# A minibinder at the surface of Peptidase U61

The target is Peptidase U61 from Actinomycetes, possibly a single domain of it.

Target sequence: MRLLVPGDRVALVSPAGPAVPAKVLAGVAVLRSWGLEVTTPVVEPWSLPYLAGSDAARAEEFVTAWCSDVAAVVCVRGGYGCLRMADLVPWKDLPPRLFVGSSDVTVLHAELNAAGRPTVFGPMPGTSDFVDDPVAQQRLRSLLFEGVSSWTAGTPVAPGTARGVLTGGNAALLAAAVGGPRWARPADGAIALLEDIGEEPYRLDRILTQLLRAGWFAPVSGIVLGSWTDCGDVSSVLHDRLSGLGVPILGDFGFGHCAGQWSLPLGVEAVLDTSARSLRLA

Starting minibinder, 90 residues: GKTEEELERLFDEWIPALTAAIRAFVANTDPGDEEKRREDARFLAEELRETGIFTEEETRRLLRRLIRRLEEEGDEGAAALARDLLEEFQ

All structures and binding effects here are computed rather than measured, and may be mistaken.

## The helical face and its polar edge

The starting design is the first reference, the standard a variant must beat for its mutations to be kept. The first variant has threonine in place of Ala24, a residue of binder helix 1 that rests against target Val30. This is expected to hurt binding greatly. The binder can no longer be placed reliably on the target, perhaps because a branched, hydroxyl-bearing side chain fits poorly where a methyl group sat.

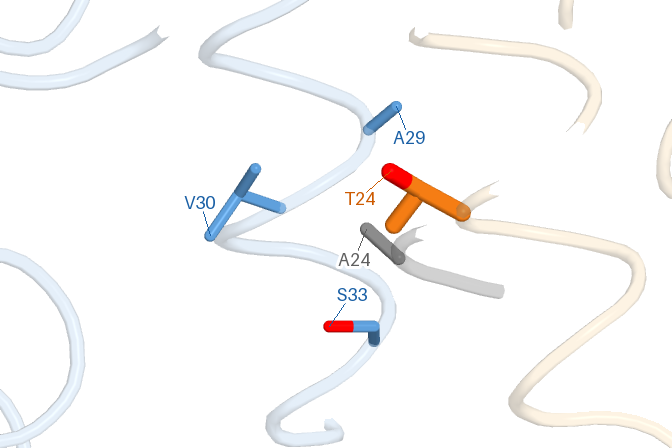
Threonine (orange) in place of binder Ala24 (gray), with target Ala29, Val30 and Ser33 (blue). Only one of the repeated predictions is pictured each time, with dashes for its possible hydrogen bonds; the text counts only contacts that most of the models share.

The next variant puts tryptophan in place of Ala21, which lies a turn earlier on helix 1 and grazes target Leu25, Ala26 and Ala29. Binding is expected to suffer badly. No dependable binding arrangement emerges. Alanine's light contact probably marks a close approach between the helices, with no room for an indole ring.

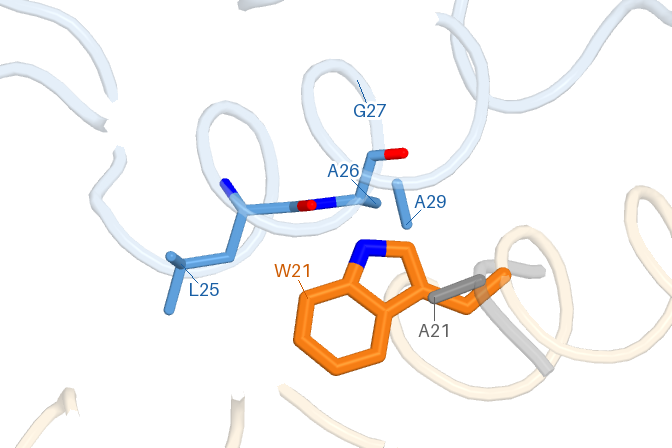
Tryptophan in place of binder Ala21, with target Leu25, Ala26, Gly27 and Ala29.

On binder helix 2, aspartate in place of Leu48 alters a side chain that just reaches target Leu25. The mutation is expected to hurt severely, and the geometry of the complex becomes uncertain. A carboxylate is costly to remove from water, so it may disrupt either this nonpolar contact or the binder's own packing.

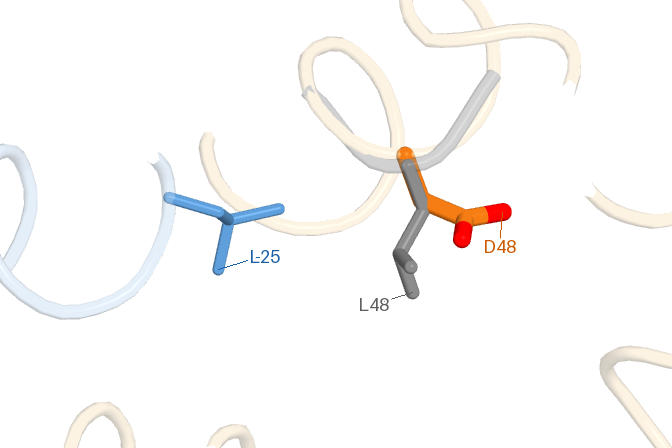
Aspartate in place of binder Leu48, superimposed on the reference pose beside target Leu25.

A double variant has alanine in place of Asn28 on helix 1 and phenylalanine in place of Leu44 on helix 2. Asn28 lies against target Ser33 and hydrogen-bonds to it and to target Arg141, while Leu44 brushes target Leu25 and Ala29. Together the mutations are expected to hurt greatly, leaving no trustworthy model of the complex. Lost hydrogen bonds, crowding by the ring, or both could be responsible. The starting design remains the reference.

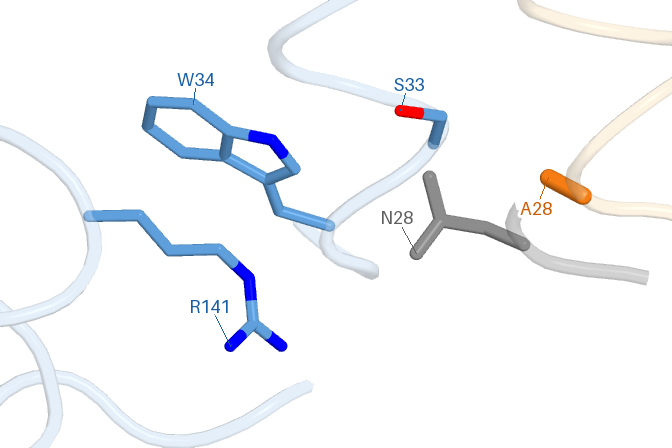
Alanine in place of binder Asn28, with target Ser33, Trp34 and Arg141.

## Just off the contact surface

Leucine in place of Ile22 changes a helix 1 residue with no consistent target contact. It is expected to help, and the variant becomes the reference. Leucine makes no lasting contact either, so the interface does not explain the gain. One possibility is that leucine, which favors helices more than isoleucine does, steadies the binder's fold.

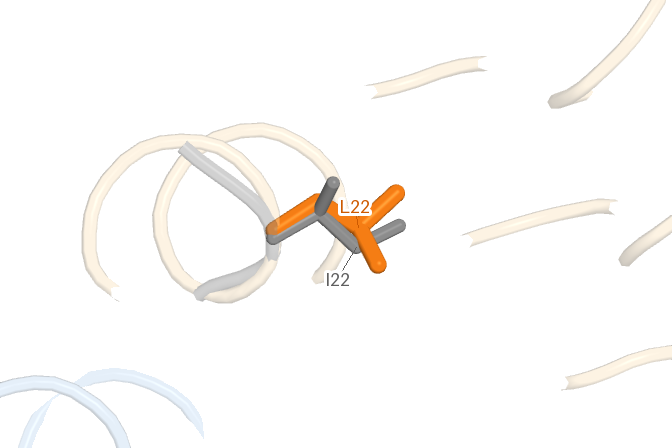
Leucine in place of binder Ile22, with no target residue near enough to be shown.

With Leu22 retained, the next variant has asparagine in place of Asp40, a helix 2 residue that also lacks a regular partner on the target. This too is expected to help, and Asn40 joins the reference. Again no direct contact accounts for the result. Removing a negative charge at nearly constant size may improve the binder's local electrostatics.

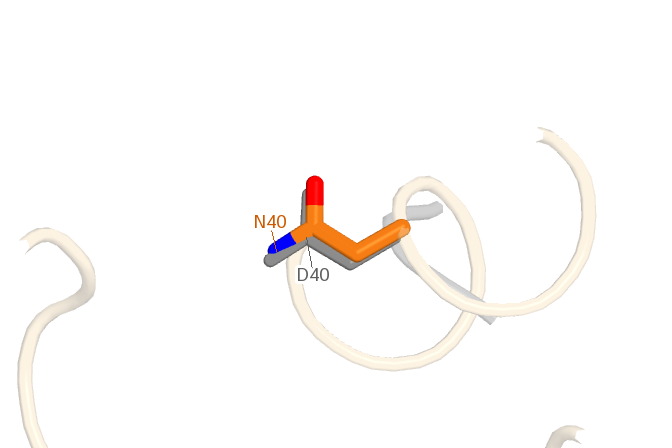
Asparagine in place of binder Asp40, with the target's residues too distant to be drawn.

## Around target Leu25 and Arg32

Tyrosine in place of Leu48 revisits a binder side chain that, in the current reference, sits against target Leu25. Little change in binding is expected, and leucine stays. The tyrosine only skims Leu25. Taken with the aspartate result, this suggests that the position accepts different large, mostly nonpolar side chains but not a short, charged one.

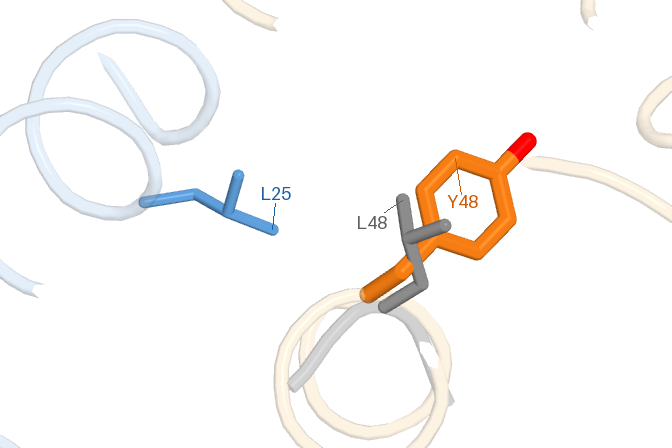
Tyrosine in place of binder Leu48, next to target Leu25.

Methionine in place of Phe25 removes a helix 1 ring that covers target Ala29, Arg32 and Ser33. The mutation is expected to be neutral and is not kept. Of those partners methionine holds only Ala29, while binder Ala20 gains contact with target Val131. The gain may offset the loss, or the ring's wider reach may matter little.

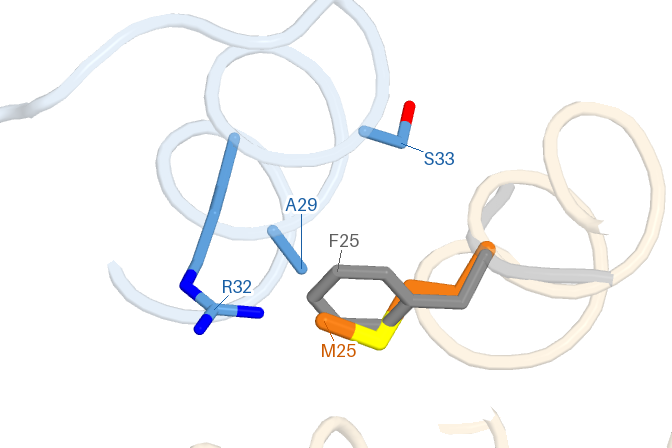
Methionine in place of binder Phe25, with target Ala29, Arg32 and Ser33.

Tyrosine in place of Phe43 adds a hydroxyl to a helix 2 ring that leans on target Val28 and Arg32. The addition is expected to hurt a great deal. Tyrosine still meets Arg32 but loses Val28. A plausible reading is that the hydroxyl, needing water or a hydrogen-bond partner, shifts the ring off its nonpolar seat.

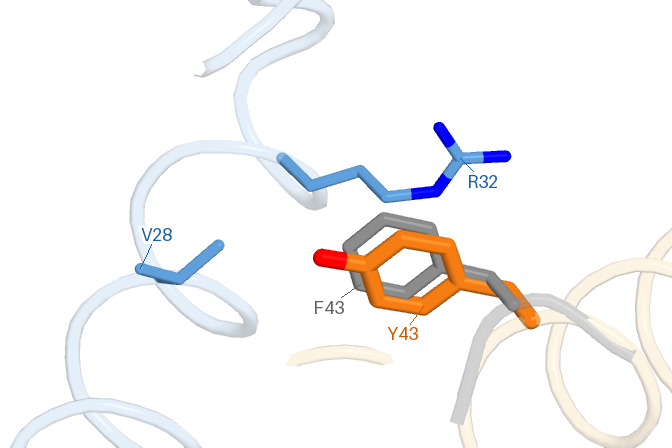
Tyrosine in place of binder Phe43, with target Val28 and Arg32.

Back on helix 1, leucine in place of Phe25 substitutes a branched side chain for the ring over target Ala29, Arg32 and Ser33. It is expected neither to help nor to hurt, so the reference stands. Leucine keeps Ala29 and Ser33, and binder Phe43 now also reaches target Ala29. Nonpolar bulk seems sufficient at position 25, even without an aromatic ring.

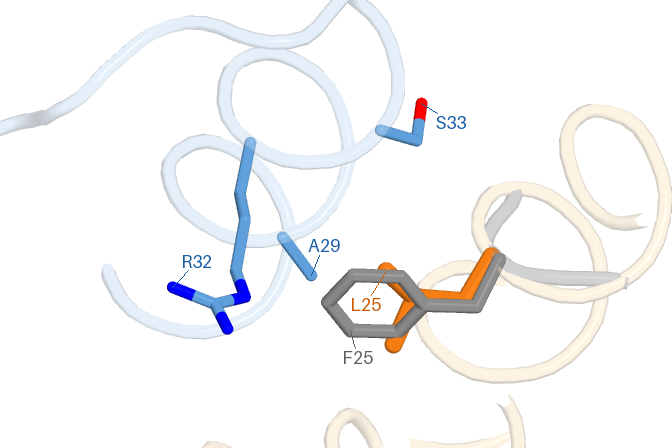
Leucine in place of binder Phe25, beside target Ala29, Arg32 and Ser33.

## Along the target helix from Pro21 to Ser33

Tyrosine in place of Ala17 enlarges a helix 1 residue that touches target Ala22. Predicted binding stays about the same, and alanine is retained. Tyrosine spreads over target Ala22, Lys23, Ala26 and Val131 and hydrogen-bonds to target Ser128, but binder Glu13 loses its contacts with target Val20 and Ala22. The ring may simply trade one set of interactions for another.

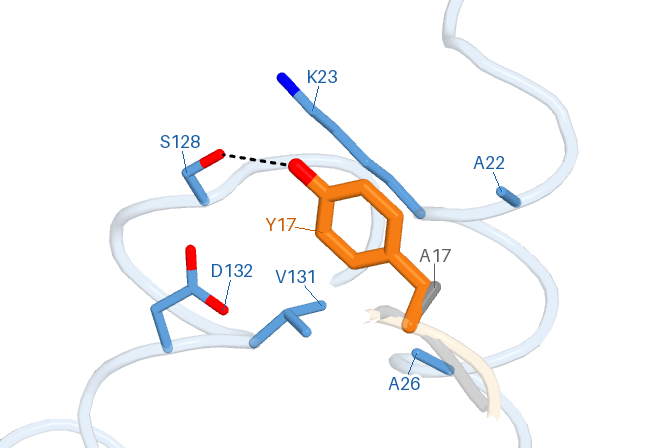
Tyrosine in place of binder Ala17, with target Ala22, Lys23, Ala26, Ser128 and Val131.

Another helix 1 variant combines methionine in place of Leu18 with aspartate in place of Ala21. Both original residues lightly touch target Leu25, and Ala21 also grazes target Ala26 and Ala29. The pair is expected to hurt severely, and the binder finds no well-defined position. A charge facing this nonpolar stretch is a likely cause, consistent with the tight fit inferred from tryptophan at position 21, although the methionine may contribute.

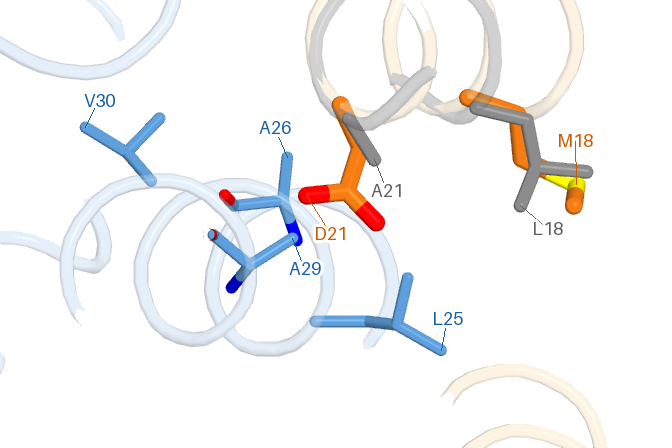
Methionine in place of binder Leu18 and aspartate in place of Ala21, overlaid on the reference pose with target Leu25, Ala26, Ala29 and Val30.

In the binder loop after helix 2, arginine in place of Ile53 changes a residue resting on target Pro21. No appreciable effect is expected, and the mutation is not carried forward. Arginine also rests on Pro21, presumably using its hydrocarbon stem while its charged tip stays in water.

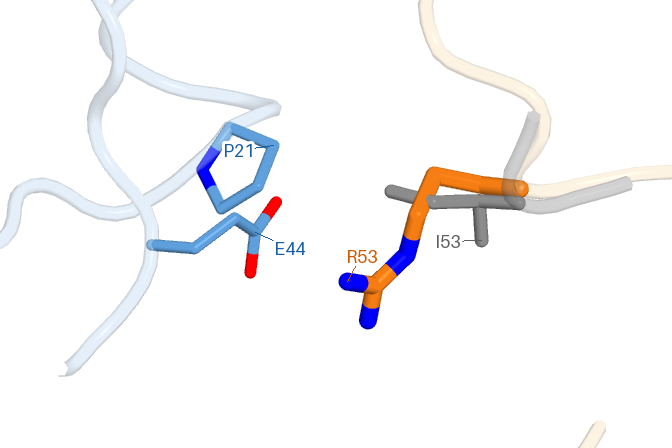
Arginine in place of binder Ile53, with target Pro21 and Glu44.

Tyrosine in place of Phe25 gives a hydroxyl to the binder ring that spans target Ala29, Arg32 and Ser33. This is expected to make little difference, and phenylalanine remains. Tyrosine preserves those contacts and hydrogen-bonds to Arg32, as does binder Asn40, while binder Leu44 settles against target Leu25. However, binder Lys36 comes close to the like charge of Arg32, and binder Glu13 loses target Val20. These changes may cancel, and hydrogen bonds that compete with water often add little.

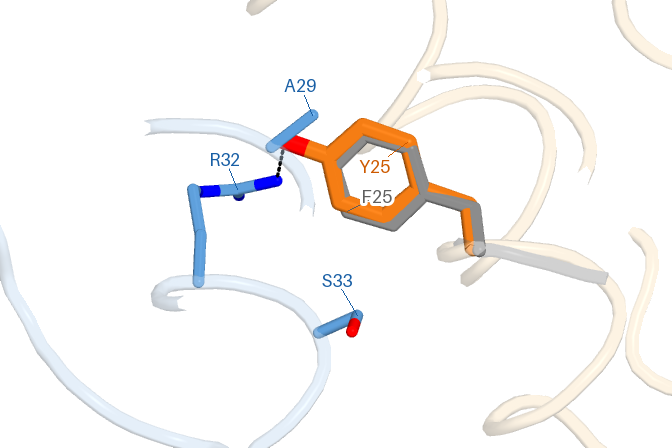
Tyrosine in place of binder Phe25, alongside target Ala29, Arg32 and Ser33.

## The flanks at target Val28 and Val131

A variant spanning both contact helices has valine in place of Ala20 and methionine in place of Glu47. On helix 1, Ala20 scarcely reaches target Val131; on helix 2, Glu47 lies against target Leu25. The combination is expected to help, and both mutations enter the reference. Valine fits against target Ala26 and Val131, and methionine covers target Leu25 and Val28, although binder Glu13 loses contact with the target's own Val20. Broader nonpolar packing, with a charge removed from beside Leu25, probably explains the gain, but neither mutation can be credited alone.

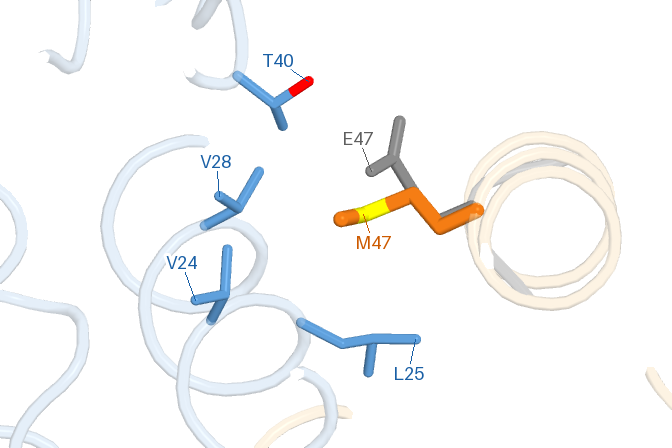
Methionine in place of binder Glu47, with target Val24, Leu25, Val28 and Thr40.

Tryptophan in place of the binder's new Val20 further enlarges the side chain meeting target Ala26 and Val131. It is expected to hurt greatly, so valine stays. Tryptophan contacts target Val131, Asp132 and Pro134 and hydrogen-bonds to Asp132, but leaves target Ala26, against which binder Ala21 now sits. The added contacts do not explain the loss. The indole may be too large for the space valine fills, straining the fit between the proteins.

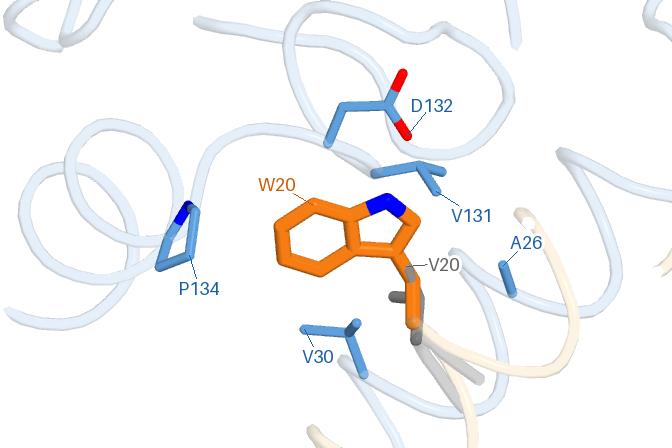
Tryptophan in place of binder Val20, with target Ala26, Val30, Val131, Asp132 and Pro134.

## The interface as a whole

The best design carries valine in place of Ala20, leucine in place of Ile22, asparagine in place of Asp40 and methionine in place of Glu47. It is predicted to bind far better than the starting design, and its interface is modelled with confidence.

Final sequence: GKTEEELERLFDEWIPALTVALRAFVANTDPGDEEKRRENARFLAEMLRETGIFTEEETRRLLRRLIRRLEEEGDEGAAALARDLLEEFQ

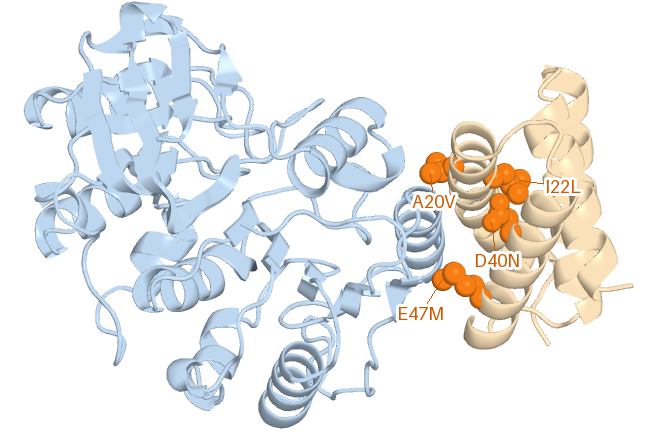
The final complex, with the target in pale blue, the binder in pale orange and the side chains that differ from the start as orange spheres.

The predictions favor a closely fitted, largely nonpolar face along the target helix from Pro21 to Ser33. At one end, binder Glu13, Trp14, Ala17 and Ile53 gather around target Pro21 and Ala22. Binder Trp14, Leu44, Met47 and Leu48 surround target Leu25, while binder Phe43 and Met47 cover target Val28. Polar recognition lies at the other end, where binder Glu39 forms a salt bridge with target Arg32 and binder Asn28 hydrogen-bonds to target Ser33 and Arg141, although no variant isolates either interaction.

On the binder, the favored pattern is alanine at positions 21 and 24, phenylalanine at 43, and valine at 20 paired with methionine at 47, supported by Leu22 and Asn40 off the contact surface. Positions 25 and 48 accept other large, mostly nonpolar side chains, while 17 tolerates tyrosine and 53 arginine, all without predicted gain. The changes to avoid are added bulk at the close-fitting positions 21 and 24, tryptophan at 20, a hydroxyl on the ring at 43, and a negative charge at 48 or, probably, at 21.